Student: An arginine stands in the middle of this site, on a helical stretch with a lysine and glutamates nearby. The protein is an antibiotic biosynthesis monooxygenase from Actinomycetes, possibly just one domain of it.

The target sequence is: MTESLPSTAVVRVAQGTFDPTRYAELAELTTRQAEYLAPAIKQLPGFIDWYAAVSPEGSIINVSVWESAEHSDQMSRLKEMVVTARGEMAEAGVTFTPIVNYPLNWNLSR

The starting minibinder is: SIEREIRMALLVLITEISKEALDFLREAKKKYPKKVRKAIAKAIAELREAKRKSKSKEKREHIEEVIRELAEVAR

How does the pair fit together?

Tutor: All structures and outcomes here are computed, not measured. The binder has 75 residues, so in what follows any residue numbered 76 or above is the target's. That arginine is R86, and it forms a salt bridge with the binder's E16. Also on binder helix 1, E5 pairs with K79, R4 with E88 and R7 with E91, while M8, L11 and V12 supply nonpolar packing. Helix 2 adds E20 and F24. Each round mutates the incumbent, the best design so far, and is compared with it.

Student: What happens with L11R and F24P?

Tutor: Predicted binding is much weaker, and the binder has no reliable placement. L11 normally rests against E91, and the F24 ring against K79 and V83. Proline removes that ring and tends to disrupt a helix, while arginine puts a charge in place of a greasy side chain. Either could be responsible.

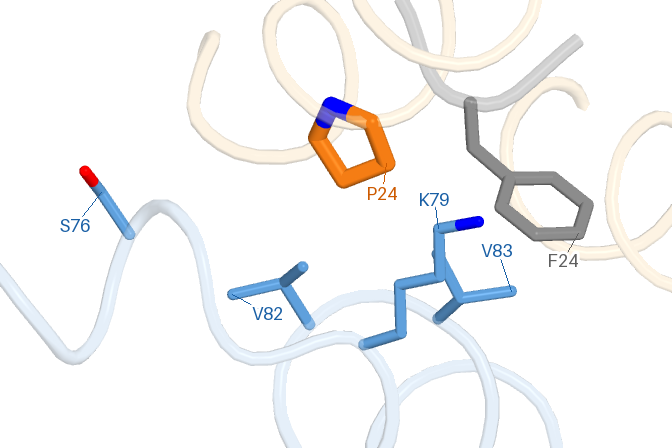
F24P is shown near target residues S76, K79, V82 and V83, with the old side chain gray, the new one orange and the target's residues blue. Dashes in these pictures mark polar contacts in a single prediction; a bond that most other predictions lack is treated as absent in the text.

Student: And E20A with F24N?

Tutor: This variant is predicted to bind worse. E20 lies against S76 and V82 in the incumbent, but alanine only grazes that patch, and N24 hardly reaches K79 and V83. V12 picks up V83, yet helix 2 appears to lose its hold as both side chains shrink.

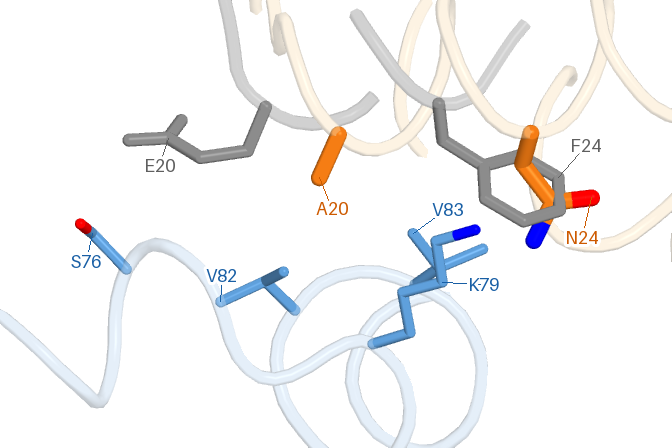
E20A and F24N are shown with target residues S76, K79, V82 and V83.

Student: Back on helix 1, what about E5Y and M8A?

Tutor: The modelled interface deteriorates sharply, with no trustworthy pose. Tyrosine cannot supply the charge that E5 offers K79. M8 spreads over V83, T84, G87 and E88, and since glycine has no side chain, it leaves room that methionine can fill and alanine probably cannot. The starting design remains the incumbent.

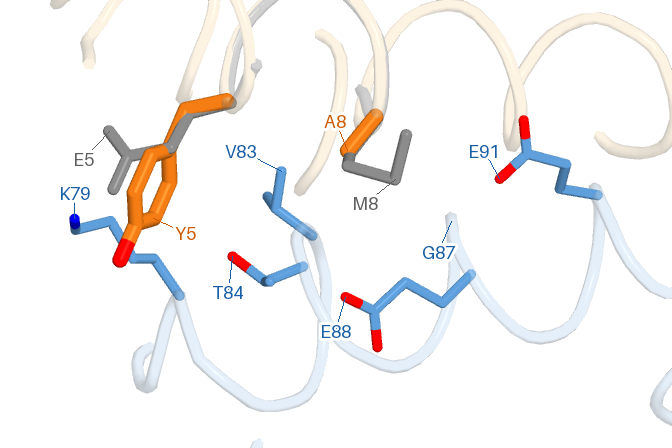
M8A and E5Y, laid onto the earlier design's pose, appear with target residues K79, V83, T84, G87, E88 and E91.

Student: How do T15K and E20S fare?

Tutor: Predicted binding is stronger, and both carry forward. T15 only brushes A90, whereas the longer lysine packs against it and hydrogen-bonds to T95 in the target's loop. S20 keeps the contact with V82 and adds a hydrogen bond to the backbone of S76, something the alanine side chain cannot do. Both ends plausibly contribute.

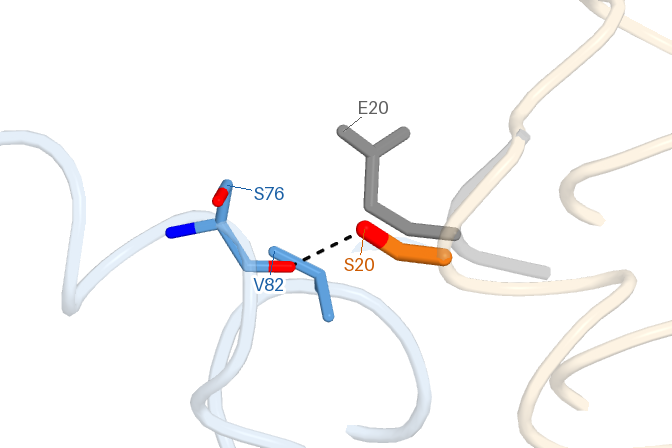
E20S is shown beside target residues S76 and V82.

Student: What do R4P and F24L do?

Tutor: They are expected to reduce affinity greatly, and no dependable pose emerges. Proline gives up R4's packing and salt bridge with E88 and may distort the start of helix 1. Leucine stays hydrophobic but lacks the flat face that F24 presents to K79 and V83. The two effects cannot be separated.

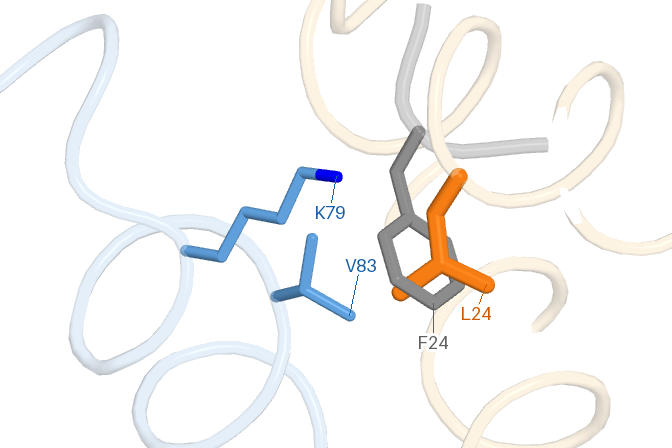
F24L is shown beside target residues K79 and V83.

Student: And I17N together with F24Y?

Tutor: The modelled interface improves, making this the incumbent. Tyrosine keeps an aromatic ring on K79 and V83. Position 17, in the loop between binder helices 1 and 2, has no lasting target contact with either side chain. Elsewhere, A9 meets V83, M8 trades T84 and E88 for E91, and K15 moves its hydrogen bond from T95 to the backbone of V94. This suggests a small reseating of the binder, though either mutation might cause it.

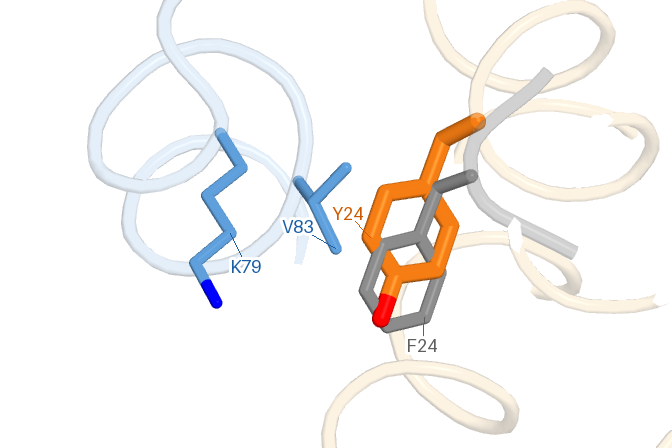
F24Y appears with target residues K79 and V83.

Student: What comes of K19I and Y32N?

Tutor: Predicted binding is about the same, so neither is kept. K19 on helix 2 and Y32 in a loop make no persistent contact with the target, and nor do their replacements. E16 loses its packing against R86, at no evident cost.

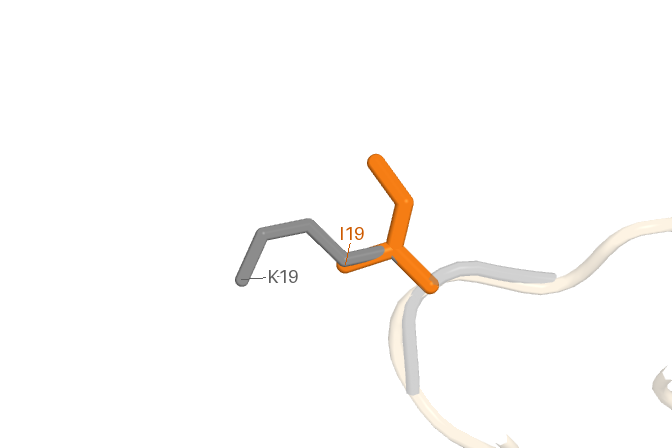
K19I is shown with no target residue close enough to be drawn.

Student: How about K15L and E16D?

Tutor: The design is predicted to bind far worse. K15 lies along A90 and T95 and hydrogen-bonds to the V94 backbone, while leucine, shorter and without a polar tip, scarcely touches A90. D16 retains the salt bridge to R86 but not the packing against it. Losing the target's loop looks like the larger change.

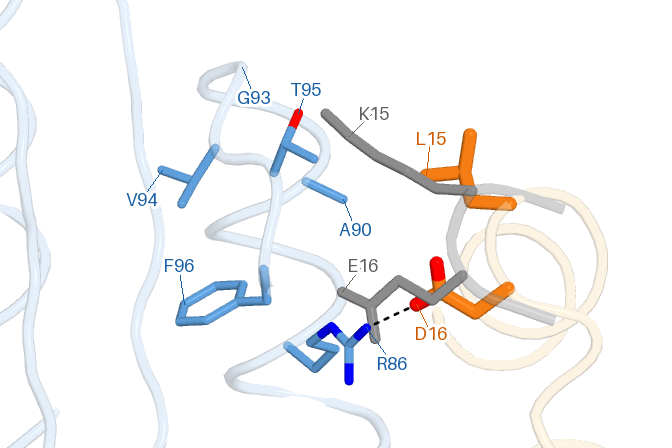
K15L and E16D are shown with target residues R86, A90, G93, V94, T95 and F96.

Student: What if E16D comes with E5D instead?

Tutor: That pair is expected to enhance affinity, and both join the incumbent. D5 keeps the packing and salt bridge with K79. D16 still pairs with R86, and now also lies against F96 and hydrogen-bonds to its backbone. S20 settles against S76, although R4 loses its salt bridge with E88 and K15 its hydrogen bond to V94. Shorter acids may let the binder sit closer. Since E16D appears in both rounds, K15L is the likelier cause of the previous decline.

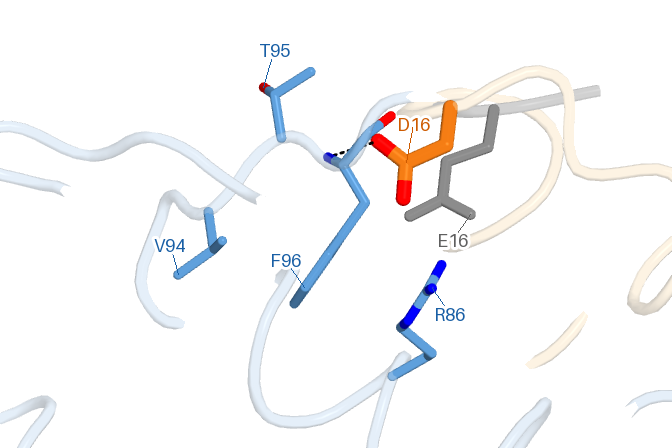
E16D is shown with target residues R86, V94, T95 and F96.

Student: What follows from A9L and D16E?

Tutor: Predicted binding is far weaker, and the contacts explain little of it. L9 touches V83 as alanine does, and E16 keeps the same links to R86 and F96. K15 loses T95, but new contacts appear, including a hydrogen bond from Y24 to the R77 backbone. Earlier incumbents tolerate E16, so crowding by leucine is a reasonable guess.

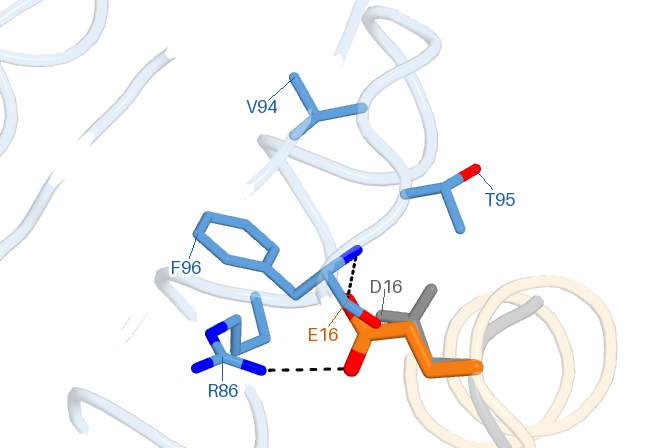
D16E is shown with target residues R86, V94, T95 and F96.

Student: And valine at two positions, D5V and A9V?

Tutor: The modelled interface deteriorates badly, leaving the binder's position uncertain. V5 has no charge to pair with K79, and V9 adds bulk where alanine meets V83. Valine also branches close to the backbone, which suits helices poorly, so helix 1 itself may suffer.

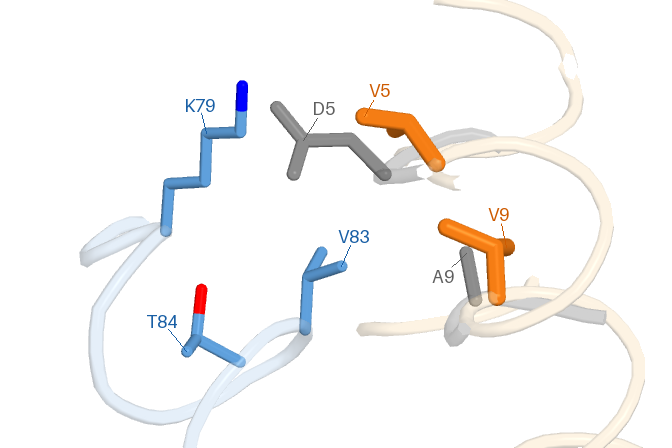
D5V and A9V appear with target residues K79, V83 and T84.

Student: What is the result of K15I and S20H?

Tutor: They are expected to reduce affinity. In the incumbent, K15 runs along A90, G93, V94 and T95, while isoleucine keeps only A90 and T95. H20 still packs against S76 and V82 and hydrogen-bonds to S76, though serine's bond to the backbone is gone. Reduced coverage of the loop may matter, as may the bulkier ring at 20.

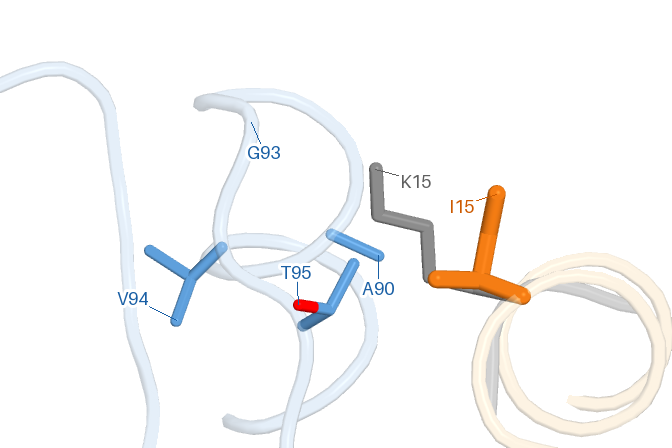
K15I is shown with target residues A90, G93, V94 and T95.

Student: L11I and K15Q both look conservative. How do they do?

Tutor: This variant is predicted to bind much worse. L11 touches A90 and E91, but isoleucine, with the same atoms branched differently, keeps only E91. Q15 retains A90 and hydrogen-bonds to T95 and the V94 backbone, yet loses lysine's packing along the loop. Hydrogen bonds alone seem not to make up for the lost fit, or perhaps the lost charge.

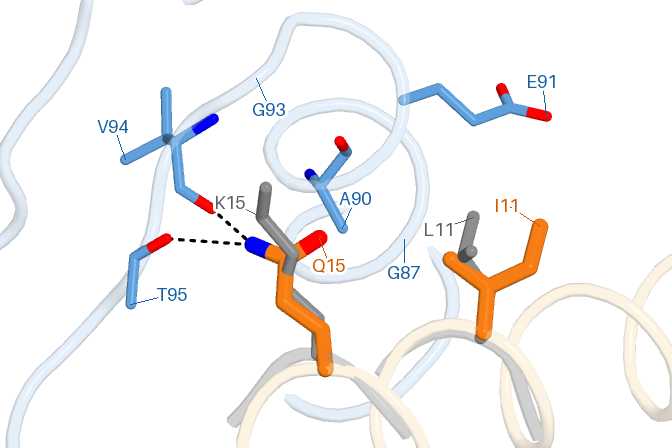
K15Q and L11I are shown with target residues G87, A90, E91, G93, V94 and T95.

Student: What about D5G and M8V?

Tutor: Predicted binding is much weaker, with no convincing pose. Glycine abandons the salt bridge to K79 and tends to loosen a helix. Valine is hydrophobic like methionine, but is probably too short to span V83, G87 and E91.

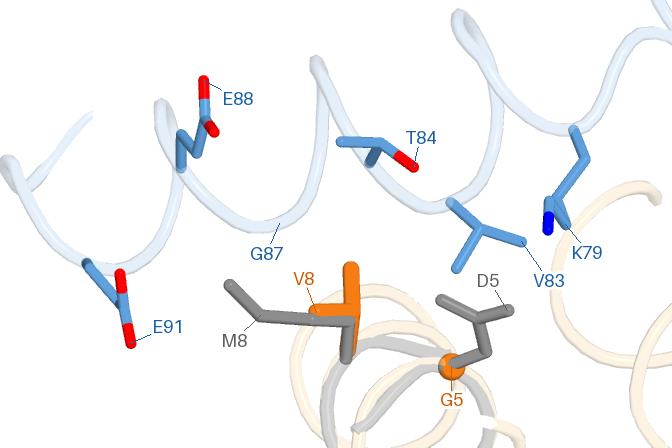
M8V and D5G, laid onto the earlier design's pose, appear with target residues K79, V83, T84, G87, E88 and E91.

Student: And M8H with K34E?

Tutor: The modelled interface is essentially as good as before, and the incumbent stays. Histidine covers V83 and G87 and hydrogen-bonds to E91, where methionine simply packs. R4 regains its salt bridge with E88. Position 34, on helix 3, has no steady contact with either charge. So position 8 seems to need reach more than a purely nonpolar side chain.

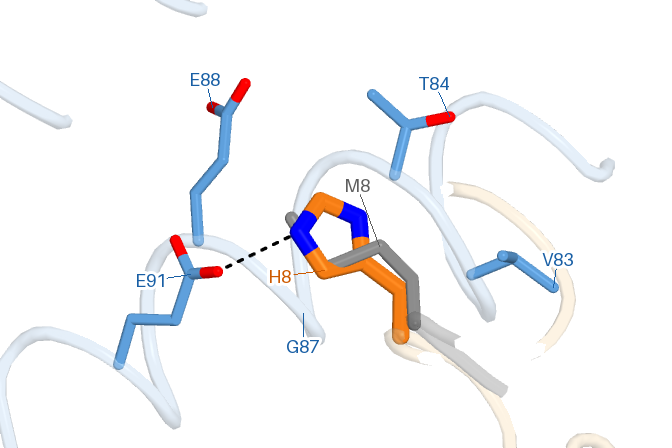
M8H is shown with target residues V83, T84, G87, E88 and E91.

Student: How do M8S and V12D compare?

Tutor: They are expected to reduce affinity sharply, and the binder cannot be placed with confidence. Serine likely leaves the space over G87 empty. V12 packs against R86, and although aspartate might seem a natural partner for arginine, it removes nonpolar surface and puts another negative charge a helical turn from D16. Either loss could be enough.

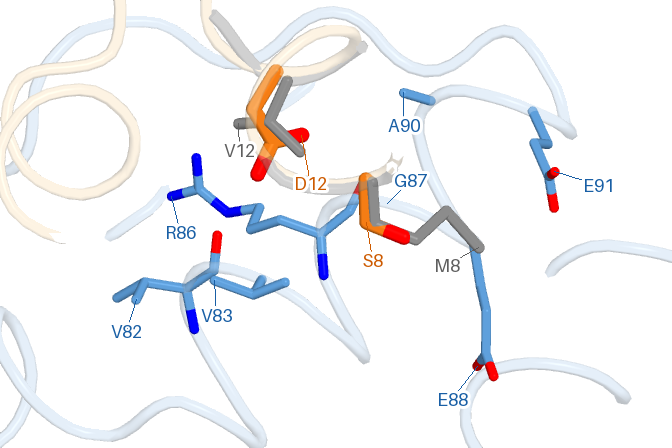
M8S and V12D, laid onto the earlier design's pose, appear with target residues V82, V83, R86, G87, E88, A90 and E91.

Student: What happens with D5F and Y24V?

Tutor: The modelled interface deteriorates greatly. F5 packs against K79 and V83 but forms no salt bridge, while V24 holds V83 and loses K79. Other contacts go too: M8 with V83, D16 with F96, and S20's packing with S76. K79 loses both its acid and the tyrosine ring, which may unsettle the wider fit.

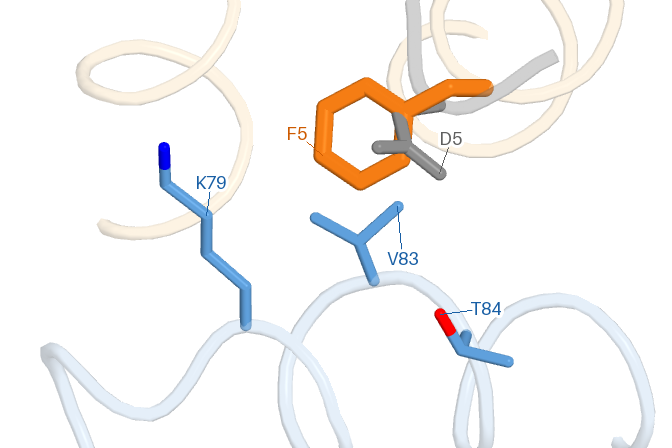
D5F is shown with target residues K79, V83 and T84.

Student: And D5H with Y24W?

Tutor: Predicted binding is weaker. H5 only skims K79, V83 and T84, without aspartate's salt bridge. W24 keeps V83 but not K79, and M8 slips off V83 and E91. A larger ring is apparently no substitute for this pairing of acid and tyrosine, though the share of each is unknown.

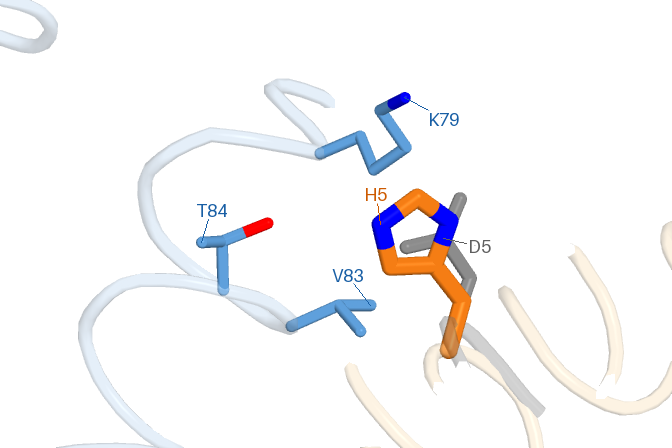
D5H is shown with target residues K79, V83 and T84.

Student: Which design comes out best overall?

Tutor: The one carrying E5D, T15K, E16D, I17N, E20S and F24Y. It is predicted to bind far better than the starting design, and its modelled interface is a confident one.

Its sequence is: SIERDIRMALLVLIKDNSKSALDYLREAKKKYPKKVRKAIAKAIAELREAKRKSKSKEKREHIEEVIRELAEVAR

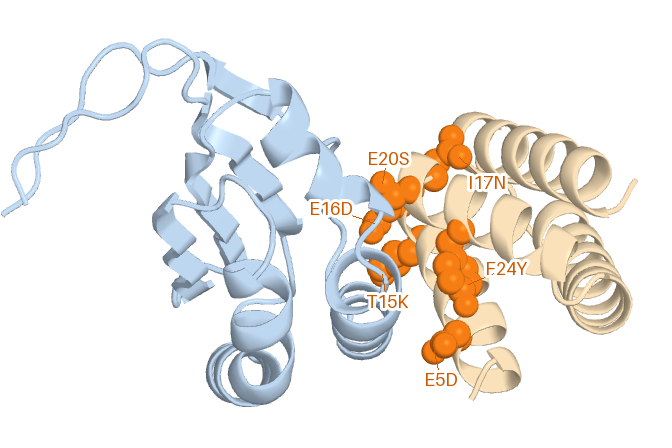
The whole final complex is shown with the target pale blue, the binder pale orange and the side chains that differ from the start as orange spheres.

Student: So what does this target want from a binder?

Tutor: The predictions favor an acid facing each positive residue: aspartate at binder position 5 for K79, and at 16 for R86 and the nearby F96 backbone. Between them, they favor methionine or histidine at 8 to cover V83 and G87, a small alanine at 9, leucine at 11 against A90 and E91, and valine at 12 against R86. Lysine at 15 reaches along the loop from G93 to T95. On helix 2, they favor serine at 20 for the S76 backbone, and tyrosine or phenylalanine at 24 over K79 and V83.

They argue against removing the acid at 5, shortening 8, enlarging 9, replacing the lysine at 15 with a shorter neutral residue, losing the six-membered ring's fit at 24, or putting proline in the contact helices. Positions 19, 32 and 34 appear tolerant. Because the mutations come in pairs, each single-position preference remains an inference.